# Shaping a nanobody against a putative OsmC-like protein

The target is a putative OsmC-like protein from Kutzneria, or possibly one domain of it. The site spans several strands, neighbouring helices and a connecting loop.

Target sequence: MTVSVQRVGEGRFVARTASGATVDVGGPGFSPVELLEAALAACAAMTAEQLITRRAGADSTFTVVATGAEAEHEVRGVDVAFDLPADEPLATVVPRAVARACKVSRTVEHGAPVAVHLRPE

Our starting nanobody: QVQLQESGGGLVQAGGSLTLSCAVSGLTFSDAVVGWFRQAPGKEREFVAAILVRVDFTYYTDSVKGRFTISRDNAKNTVFLQMNSLKPEDTAVYYCAARRLGFGIFLSARSSYAYWGQGTQVTVSS

Folding the sequences together gives this model.
Amino acid sequence: MTVSVQRVGEGRFVARTASGATVDVGGPGFSPVELLEAALAACAAMTAEQLITRRAGADSTFTVVATGAEAEHEVRGVDVAFDLPADEPLATVVPRAVARACKVSRTVEHGAPVAVHLRPE
Amino acid sequence: QVQLQESGGGLVQAGGSLTLSCAVSGLTFSDAVVGWFRQAPGKEREFVAAILVRVDFTYYTDSVKGRFTISRDNAKNTVFLQMNSLKPEDTAVYYCAARRLGFGIFLSARSSYAYWGQGTQVTVSS
């Protein structure tokens, strides 16, 4: 899956997927750190969805809150919390399921190489 | 090492108000999740409210929504529970609980919390 980010004005960018979904970046839109937080929250929510809805019903709503701890030049970690009515079995199972099955959280936790290229040398 | 000190409990008439305080020491306050739980005689300890201190995100059990407000004072490393429109059903020992932020936490589950205060009695008379 490929994402592009296009500058559309001063400090304003639009991120696009191949399917045409868009997100505003910069200014009133998302920051890059907020996009990282959103990816982690969404991954946790999607991984946990059926576990939660099987117990709470297909029409249940819930919020996943991601918060990043920033240092001078990096995000030191991102924490993720669920706001659901008390359910001790879910509170045990969901963190395990997310840790095991969420590719985004596993990639962030283990680290991955990042390369920046303008052109081949 | 981590210590939670509750205060502010007491006897109050139905319809009245109380403010509970939880002073947090031994962990970085901005990294804390702080919750209030309560235990009435003969019942299990139940969730009341929680706050993610860093972002001031709050969550409440349904029976207290609109009556209770959880808040924080970062300068004092203290979390508050403002309880308004108190009912006899609110009579319980109220516990402050805390943990560090983590991945996949359920705010409402008592098993999510590692540190607990001693509790403060709230009694609401009719």

We number sequentially along each chain, without an antibody scheme. Every structure and outcome here is a computational prediction, and none comes from an assay.

At the start, the binder's CDR3 loop runs along the target strand from Asp79 to Asp83 and reaches on to Glu88, while CDR2 lies over the strands around target Val65. Each variant makes one substitution in the current lead, our best design so far, and is compared with it.

## 1. Position 59, glutamate

With glutamate in place of Tyr59 in CDR2, the variant ranks lower. The tyrosine rests against target Asp83 and Leu84 and hydrogen-bonds to the Leu84 backbone. The variant has no reliable pose, but losing the ring and bringing a negative charge near Asp83 are both plausible costs.

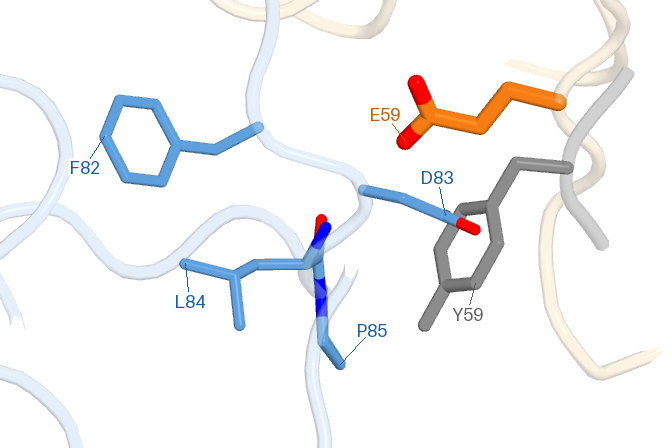
Glutamate (orange) in place of Tyr59 (gray), with target Phe82, Asp83, Leu84 and Pro85 in blue. In every panel, a dashed line is a polar contact in that particular model; only those that persist from model to model count as bonds in the text.

## 2. Position 57, methionine

Methionine in place of Phe57 is inferior by the score. The CDR2 phenylalanine lies against target Val65 and Asp83, whereas the variant cannot be placed with confidence. A flexible chain may be a poor substitute for a flat ring here.

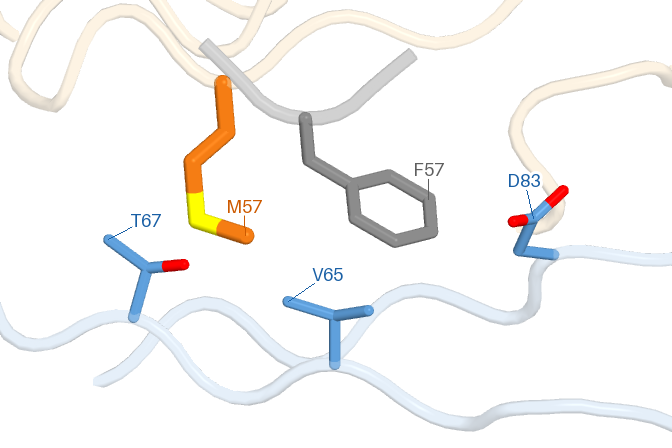
Methionine in place of Phe57, near target Val65, Thr67 and Asp83.

## 3. Position 101, lysine

Lysine in place of Leu101, in CDR3, leaves the ranking about level. It keeps leucine's contact with target Asp79 and adds a salt bridge, while binder Ser108 loses its hydrogen bond to the target's Pro85 backbone. The cost of stripping water from the charges may offset their attraction. We keep leucine.

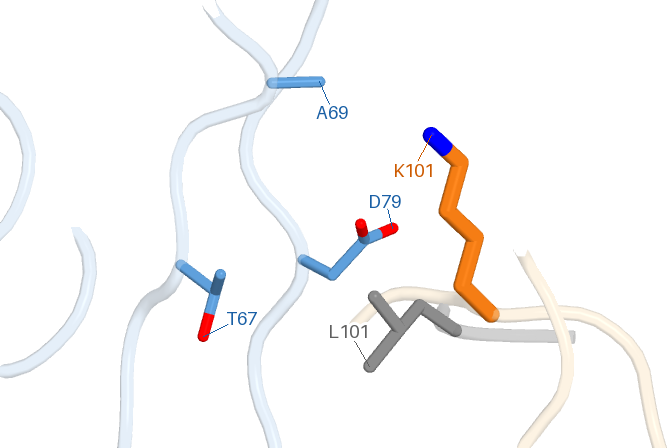
Lysine in place of Leu101, with target Thr67, Ala69 and Asp79.

## 4. Position 102, aspartate

Aspartate in place of Gly102 ranks lower. The glycine's backbone hydrogen-bonds to target Asp79 and to the backbone of Val80. No dependable pose emerges for the variant; its new carboxylate could repel Asp79 or crowd this close approach.

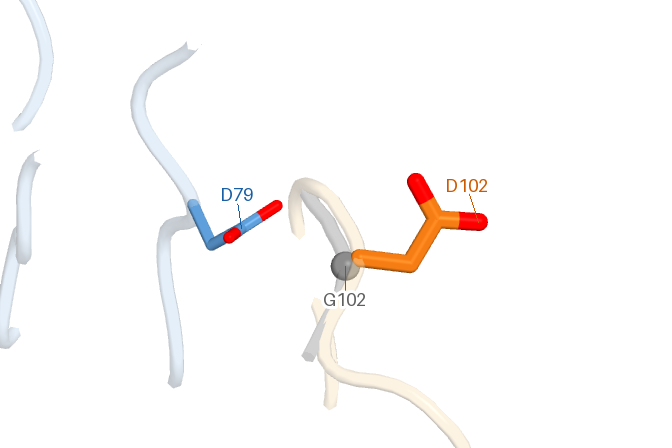
Aspartate in place of Gly102, beside target Asp79.

## 5. Position 112, methionine

Next comes methionine in place of Ser112, and it is inferior by the score. This CDR3 serine only grazes target Ala91, and the variant's placement is uncertain. The contacts do not explain the result.

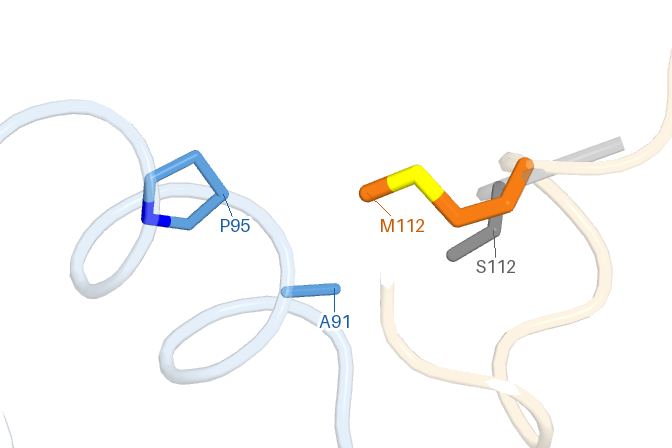
Methionine in place of Ser112, near target Ala91 and Pro95.

## 6. Position 104, asparagine

When we put asparagine in place of Gly104, the design ranks lower and has no trustworthy pose. The glycine pairs backbone to backbone with target Val80. That pairing may need glycine's small size or its unusual freedom of backbone angles.

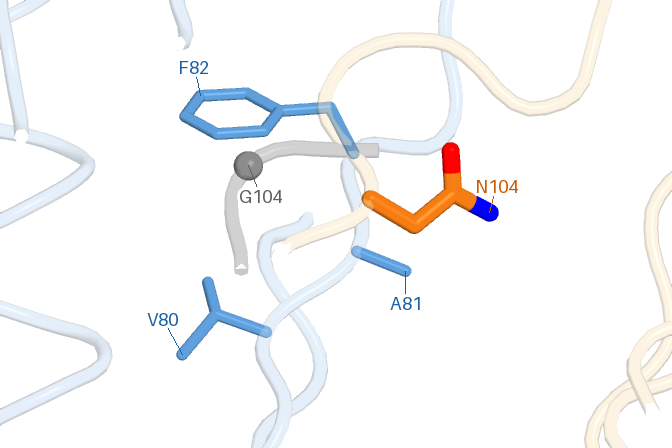
Asparagine in place of Gly104, overlaid on the earlier design's pose, with target Val80, Ala81 and Phe82.

## 7. Position 111, asparagine

Asparagine in place of Ser111 also ranks lower. This CDR3 serine hydrogen-bonds to target Glu88 through both its backbone and its hydroxyl. The variant is not confidently placed, so we can only infer that a longer polar group fits that geometry poorly.

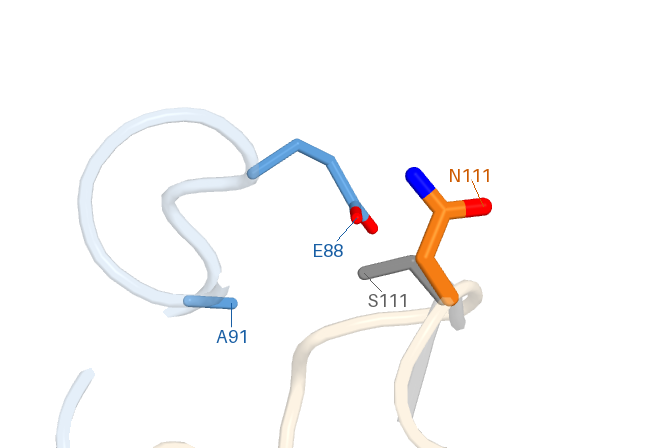
Asparagine in place of Ser111, overlaid on the earlier design's pose, with target Glu88 and Ala91.

## 8. Position 111, valine

Valine in place of Ser111 proves inferior by the score, again without a reliable pose. Its side chain cannot hydrogen-bond to target Glu88. Taken with asparagine, this suggests that the position needs both small size and a hydrogen-bond donor.

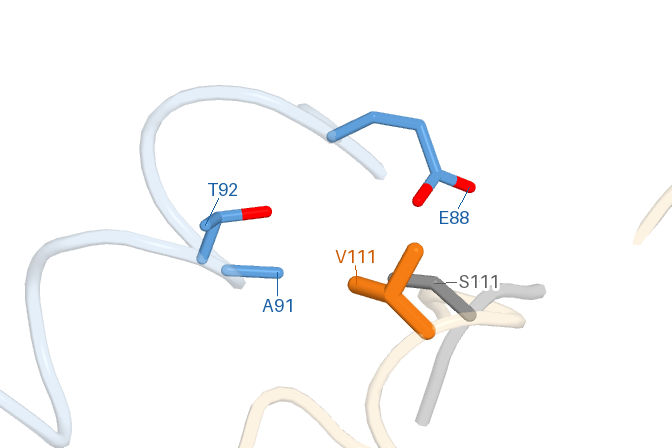
Valine in place of Ser111, with target Glu88, Ala91 and Thr92.

## 9. Position 105, leucine

With leucine in place of Ile105, the variant ranks lower, and its position on the target is unresolved. The isoleucine touches target Ala81 and pairs with the backbones of Val80 and Phe82. Branching next to the backbone favors an extended strand, which may be what leucine gives up.

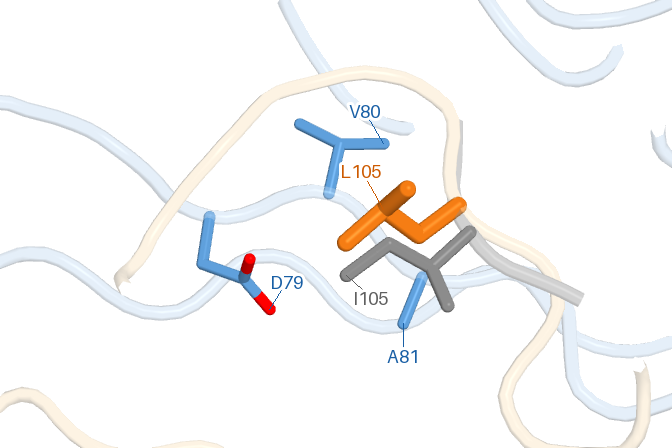
Leucine in place of Ile105, along target Asp79, Val80 and Ala81.

## 10. Position 106, methionine

Methionine in place of Phe106 ranks higher. Both CDR3 side chains sit among target Phe82, Leu84, Leu90, Ala91 and Val94, and binder Ser108 now loses its hold on target Pro85. These contacts show no obvious gain, though a flexible chain may settle more easily into this hydrophobic pocket. This variant becomes the current lead.

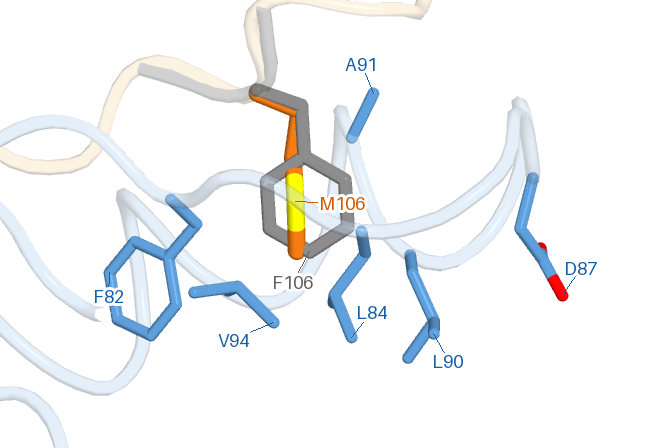
Methionine in place of Phe106, among target Phe82, Leu84, Leu90, Ala91 and Val94.

## 11. Position 108, isoleucine

Isoleucine in place of Ser108 ranks far lower. The CDR3 serine touches target Ala86 and hydrogen-bonds to the backbones of Leu84 and Ala86. The variant yields no credible pose, probably because a bulky hydrocarbon cannot stand in for that hydroxyl.

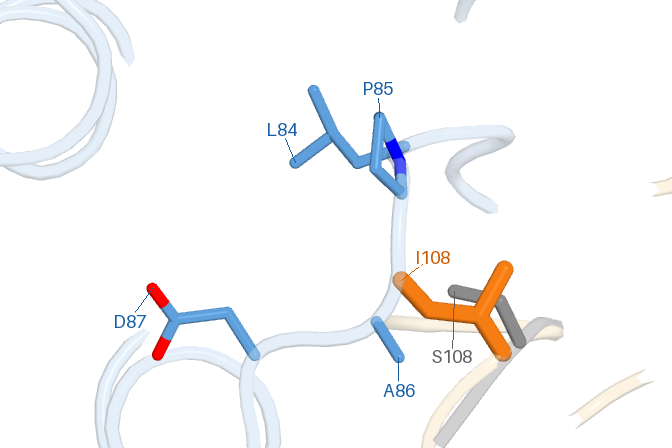
Isoleucine in place of Ser108, overlaid on the earlier design's pose, with target Leu84 through Asp87.

## 12. Position 57, tyrosine

Tyrosine in place of Phe57 is superior by the score. In the current lead, phenylalanine touches only target Val65. Tyrosine keeps that contact, reaches Asp83 and hydrogen-bonds to it. Unlike methionine, it preserves the ring, which plausibly holds the added hydroxyl toward the carboxylate. We carry Tyr57 forward.

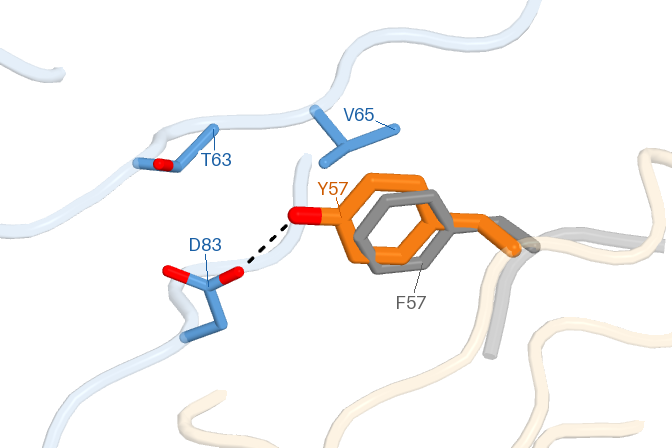
Tyrosine in place of Phe57, with target Thr63, Val65 and Asp83.

## 13. Position 101, phenylalanine

Phenylalanine in place of Leu101 ranks higher. Leucine here touches target Thr67 and Asp79; the ring also covers Ala69, Gly77 and Val78. That breadth probably matters more than the charge lysine offered.

Other contacts shift too. Binder Arg99 gains a salt bridge to target Asp79, and binder Ile105 and Met106 reach target Pro95 and Ala86, respectively. Meanwhile, binder Leu52 and Ile105 leave target Ala81, and Met106 leaves target Phe82. Phe101 joins the current lead.

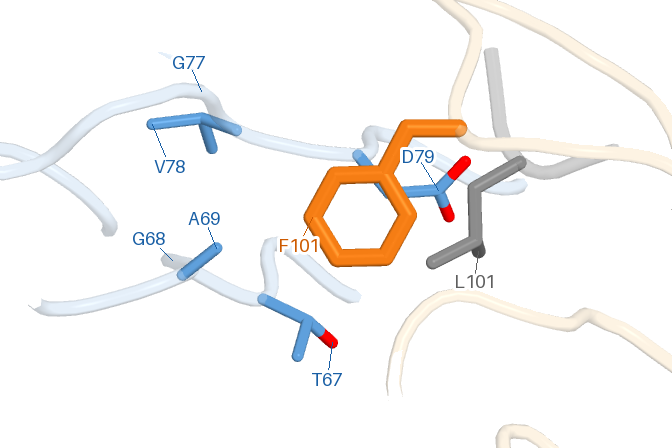
Phenylalanine in place of Leu101, over target Thr67, Ala69, Gly77, Val78 and Asp79.

## 14. Position 103, leucine

Leucine in place of Phe103 ranks about the same. It retains target Val80, Val98 and Ser105, trading Leu40 and Cys102 for Ala99, while binder Leu107 slips off target Asp83. This largely hydrophobic patch seems to accept either shape. We stay with phenylalanine.

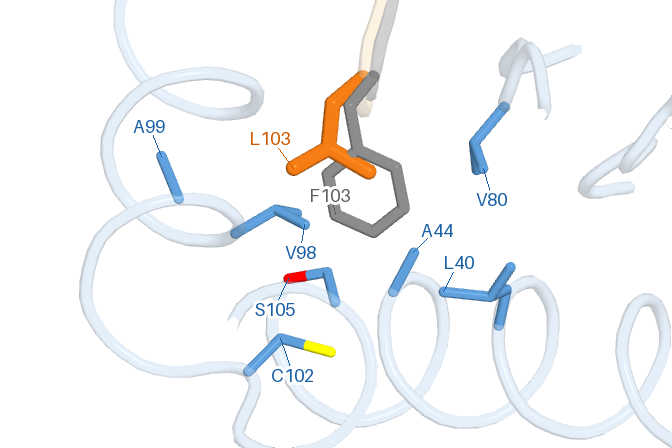
Leucine in place of Phe103, among target Leu40, Val80, Val98, Ala99, Cys102 and Ser105.

## 15. Position 108, valine

Valine in place of Ser108 is far inferior by the score. It touches target Pro85 and Ala86 but forfeits serine's hydrogen bonds to the loop backbone. Binder Tyr59 also loses target Leu84, and binder Met106 moves from target Ala86 to Phe82 and Val94. With isoleucine's result, this points to the hydroxyl as an anchor that extra hydrophobic contact cannot replace.

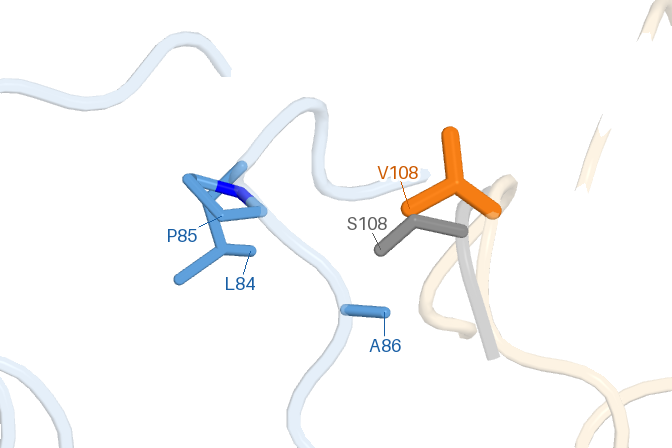
Valine in place of Ser108, beside target Leu84, Pro85 and Ala86.

## 16. Position 57, lysine

With lysine in place of Tyr57, the design ranks far lower. We might expect a salt bridge to target Asp83, but lysine loses that residue altogether and only brushes Val65. Binder Leu52 and Tyr59 also lose target Val65 and Leu84, respectively. As with methionine, the missing ring is the likely cause, and here it seems to unsettle its CDR2 neighbours.

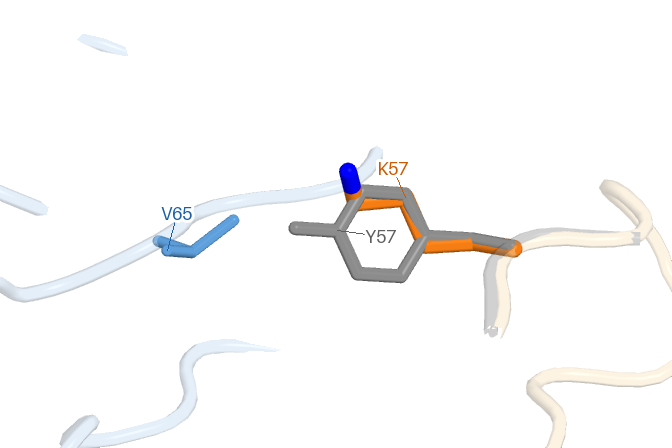
Lysine in place of Tyr57, with the old binder overlaid on the new pose, near target Val65.

## 17. Position 52, isoleucine

Isoleucine in place of Leu52 comes out superior by the score. This CDR2 side chain keeps its contact with target Val65 and adds Thr67. The atoms are the same, so the different branching probably fits the strand's surface better. This variant is now the current lead.

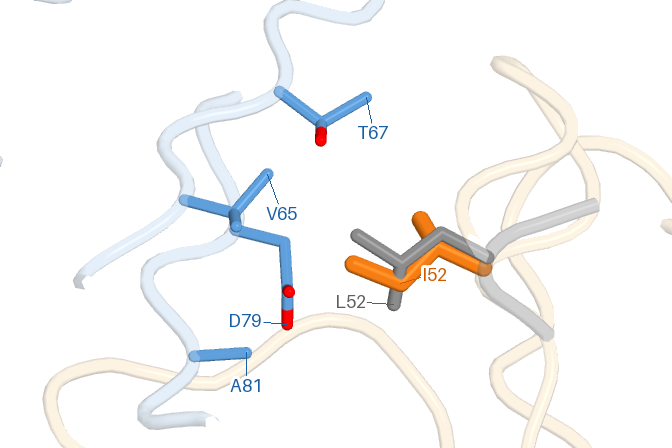
Isoleucine in place of Leu52, with target Val65, Thr67, Asp79 and Ala81.

## 18. Position 101, proline

Proline in place of Phe101 ranks far lower. It keeps only target Asp79, giving up Ala69, Gly77 and Val78. Binder Ile52 loses target Thr67, and a salt bridge from binder Asp31 to target Arg76 disappears. Binder Arg54 does escape the like charge of Arg76, but that is not enough. Lost coverage and a constrained backbone may both contribute.

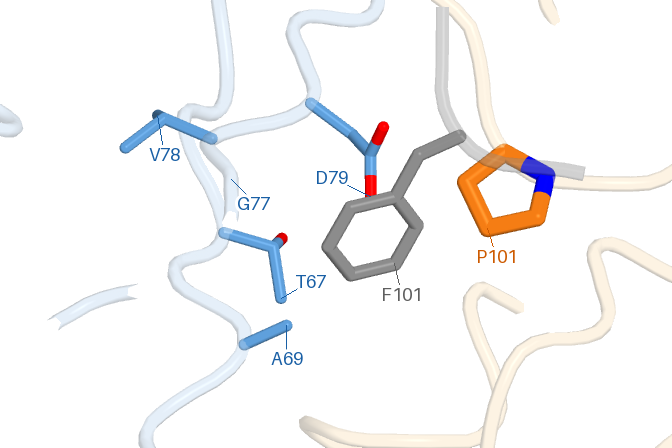
Proline in place of Phe101, with target Thr67, Ala69, Gly77, Val78 and Asp79.

## What this target wants

The best design is variant 17, carrying Ile52, Tyr57, Phe101 and Met106. It ranks far higher than the start, with a confidently predicted interface.

Its sequence: QVQLQESGGGLVQAGGSLTLSCAVSGLTFSDAVVGWFRQAPGKEREFVAAIIVRVDYTYYTDSVKGRFTISRDNAKNTVFLQMNSLKPEDTAVYYCAARRFGFGIMLSARSSYAYWGQGTQVTVSS

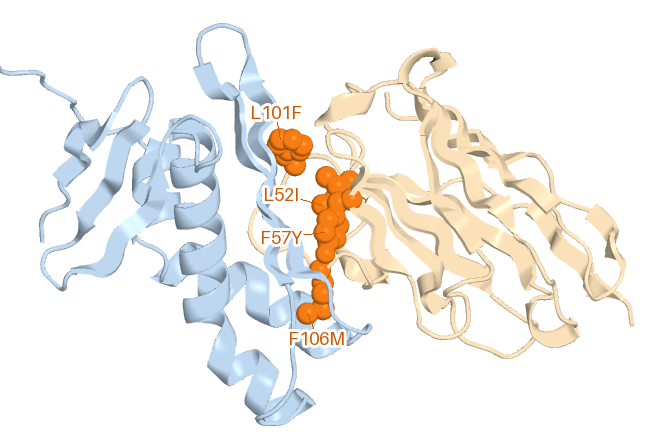
The final complex, with the target pale blue, the binder pale orange and the side chains that differ from the start as orange spheres.

The predictions favor a CDR3 that pairs its backbone with target Val80 and Phe82, keeping binder Gly102, Gly104 and Ile105. Around that core, they favor hydrophobic side chains of the right shape: a broad ring at 101 over target Ala69 and Gly77 to Asp79, phenylalanine or leucine at 103 against target Val80 and Val98, and methionine at 106 against target Leu84, Leu90 and Ala91. Small hydroxyls suit 108 and 111, where serines engage the target's loop backbone and Glu88.

In CDR2, they favor isoleucine at 52, over target Val65 and Thr67, and tyrosines at 57 and 59, which combine a ring with a hydrogen bond to target Asp83 and the Leu84 backbone, respectively.

They argue against acidic residues at 59 and 102, flexible chains at 57, proline at 101, and larger side chains at the glycines or at serines 108, 111 and 112. Even beside the target's aspartates, adding a lysine brings no predicted gain, so shape and well-placed hydrogen bonds look like the better guide.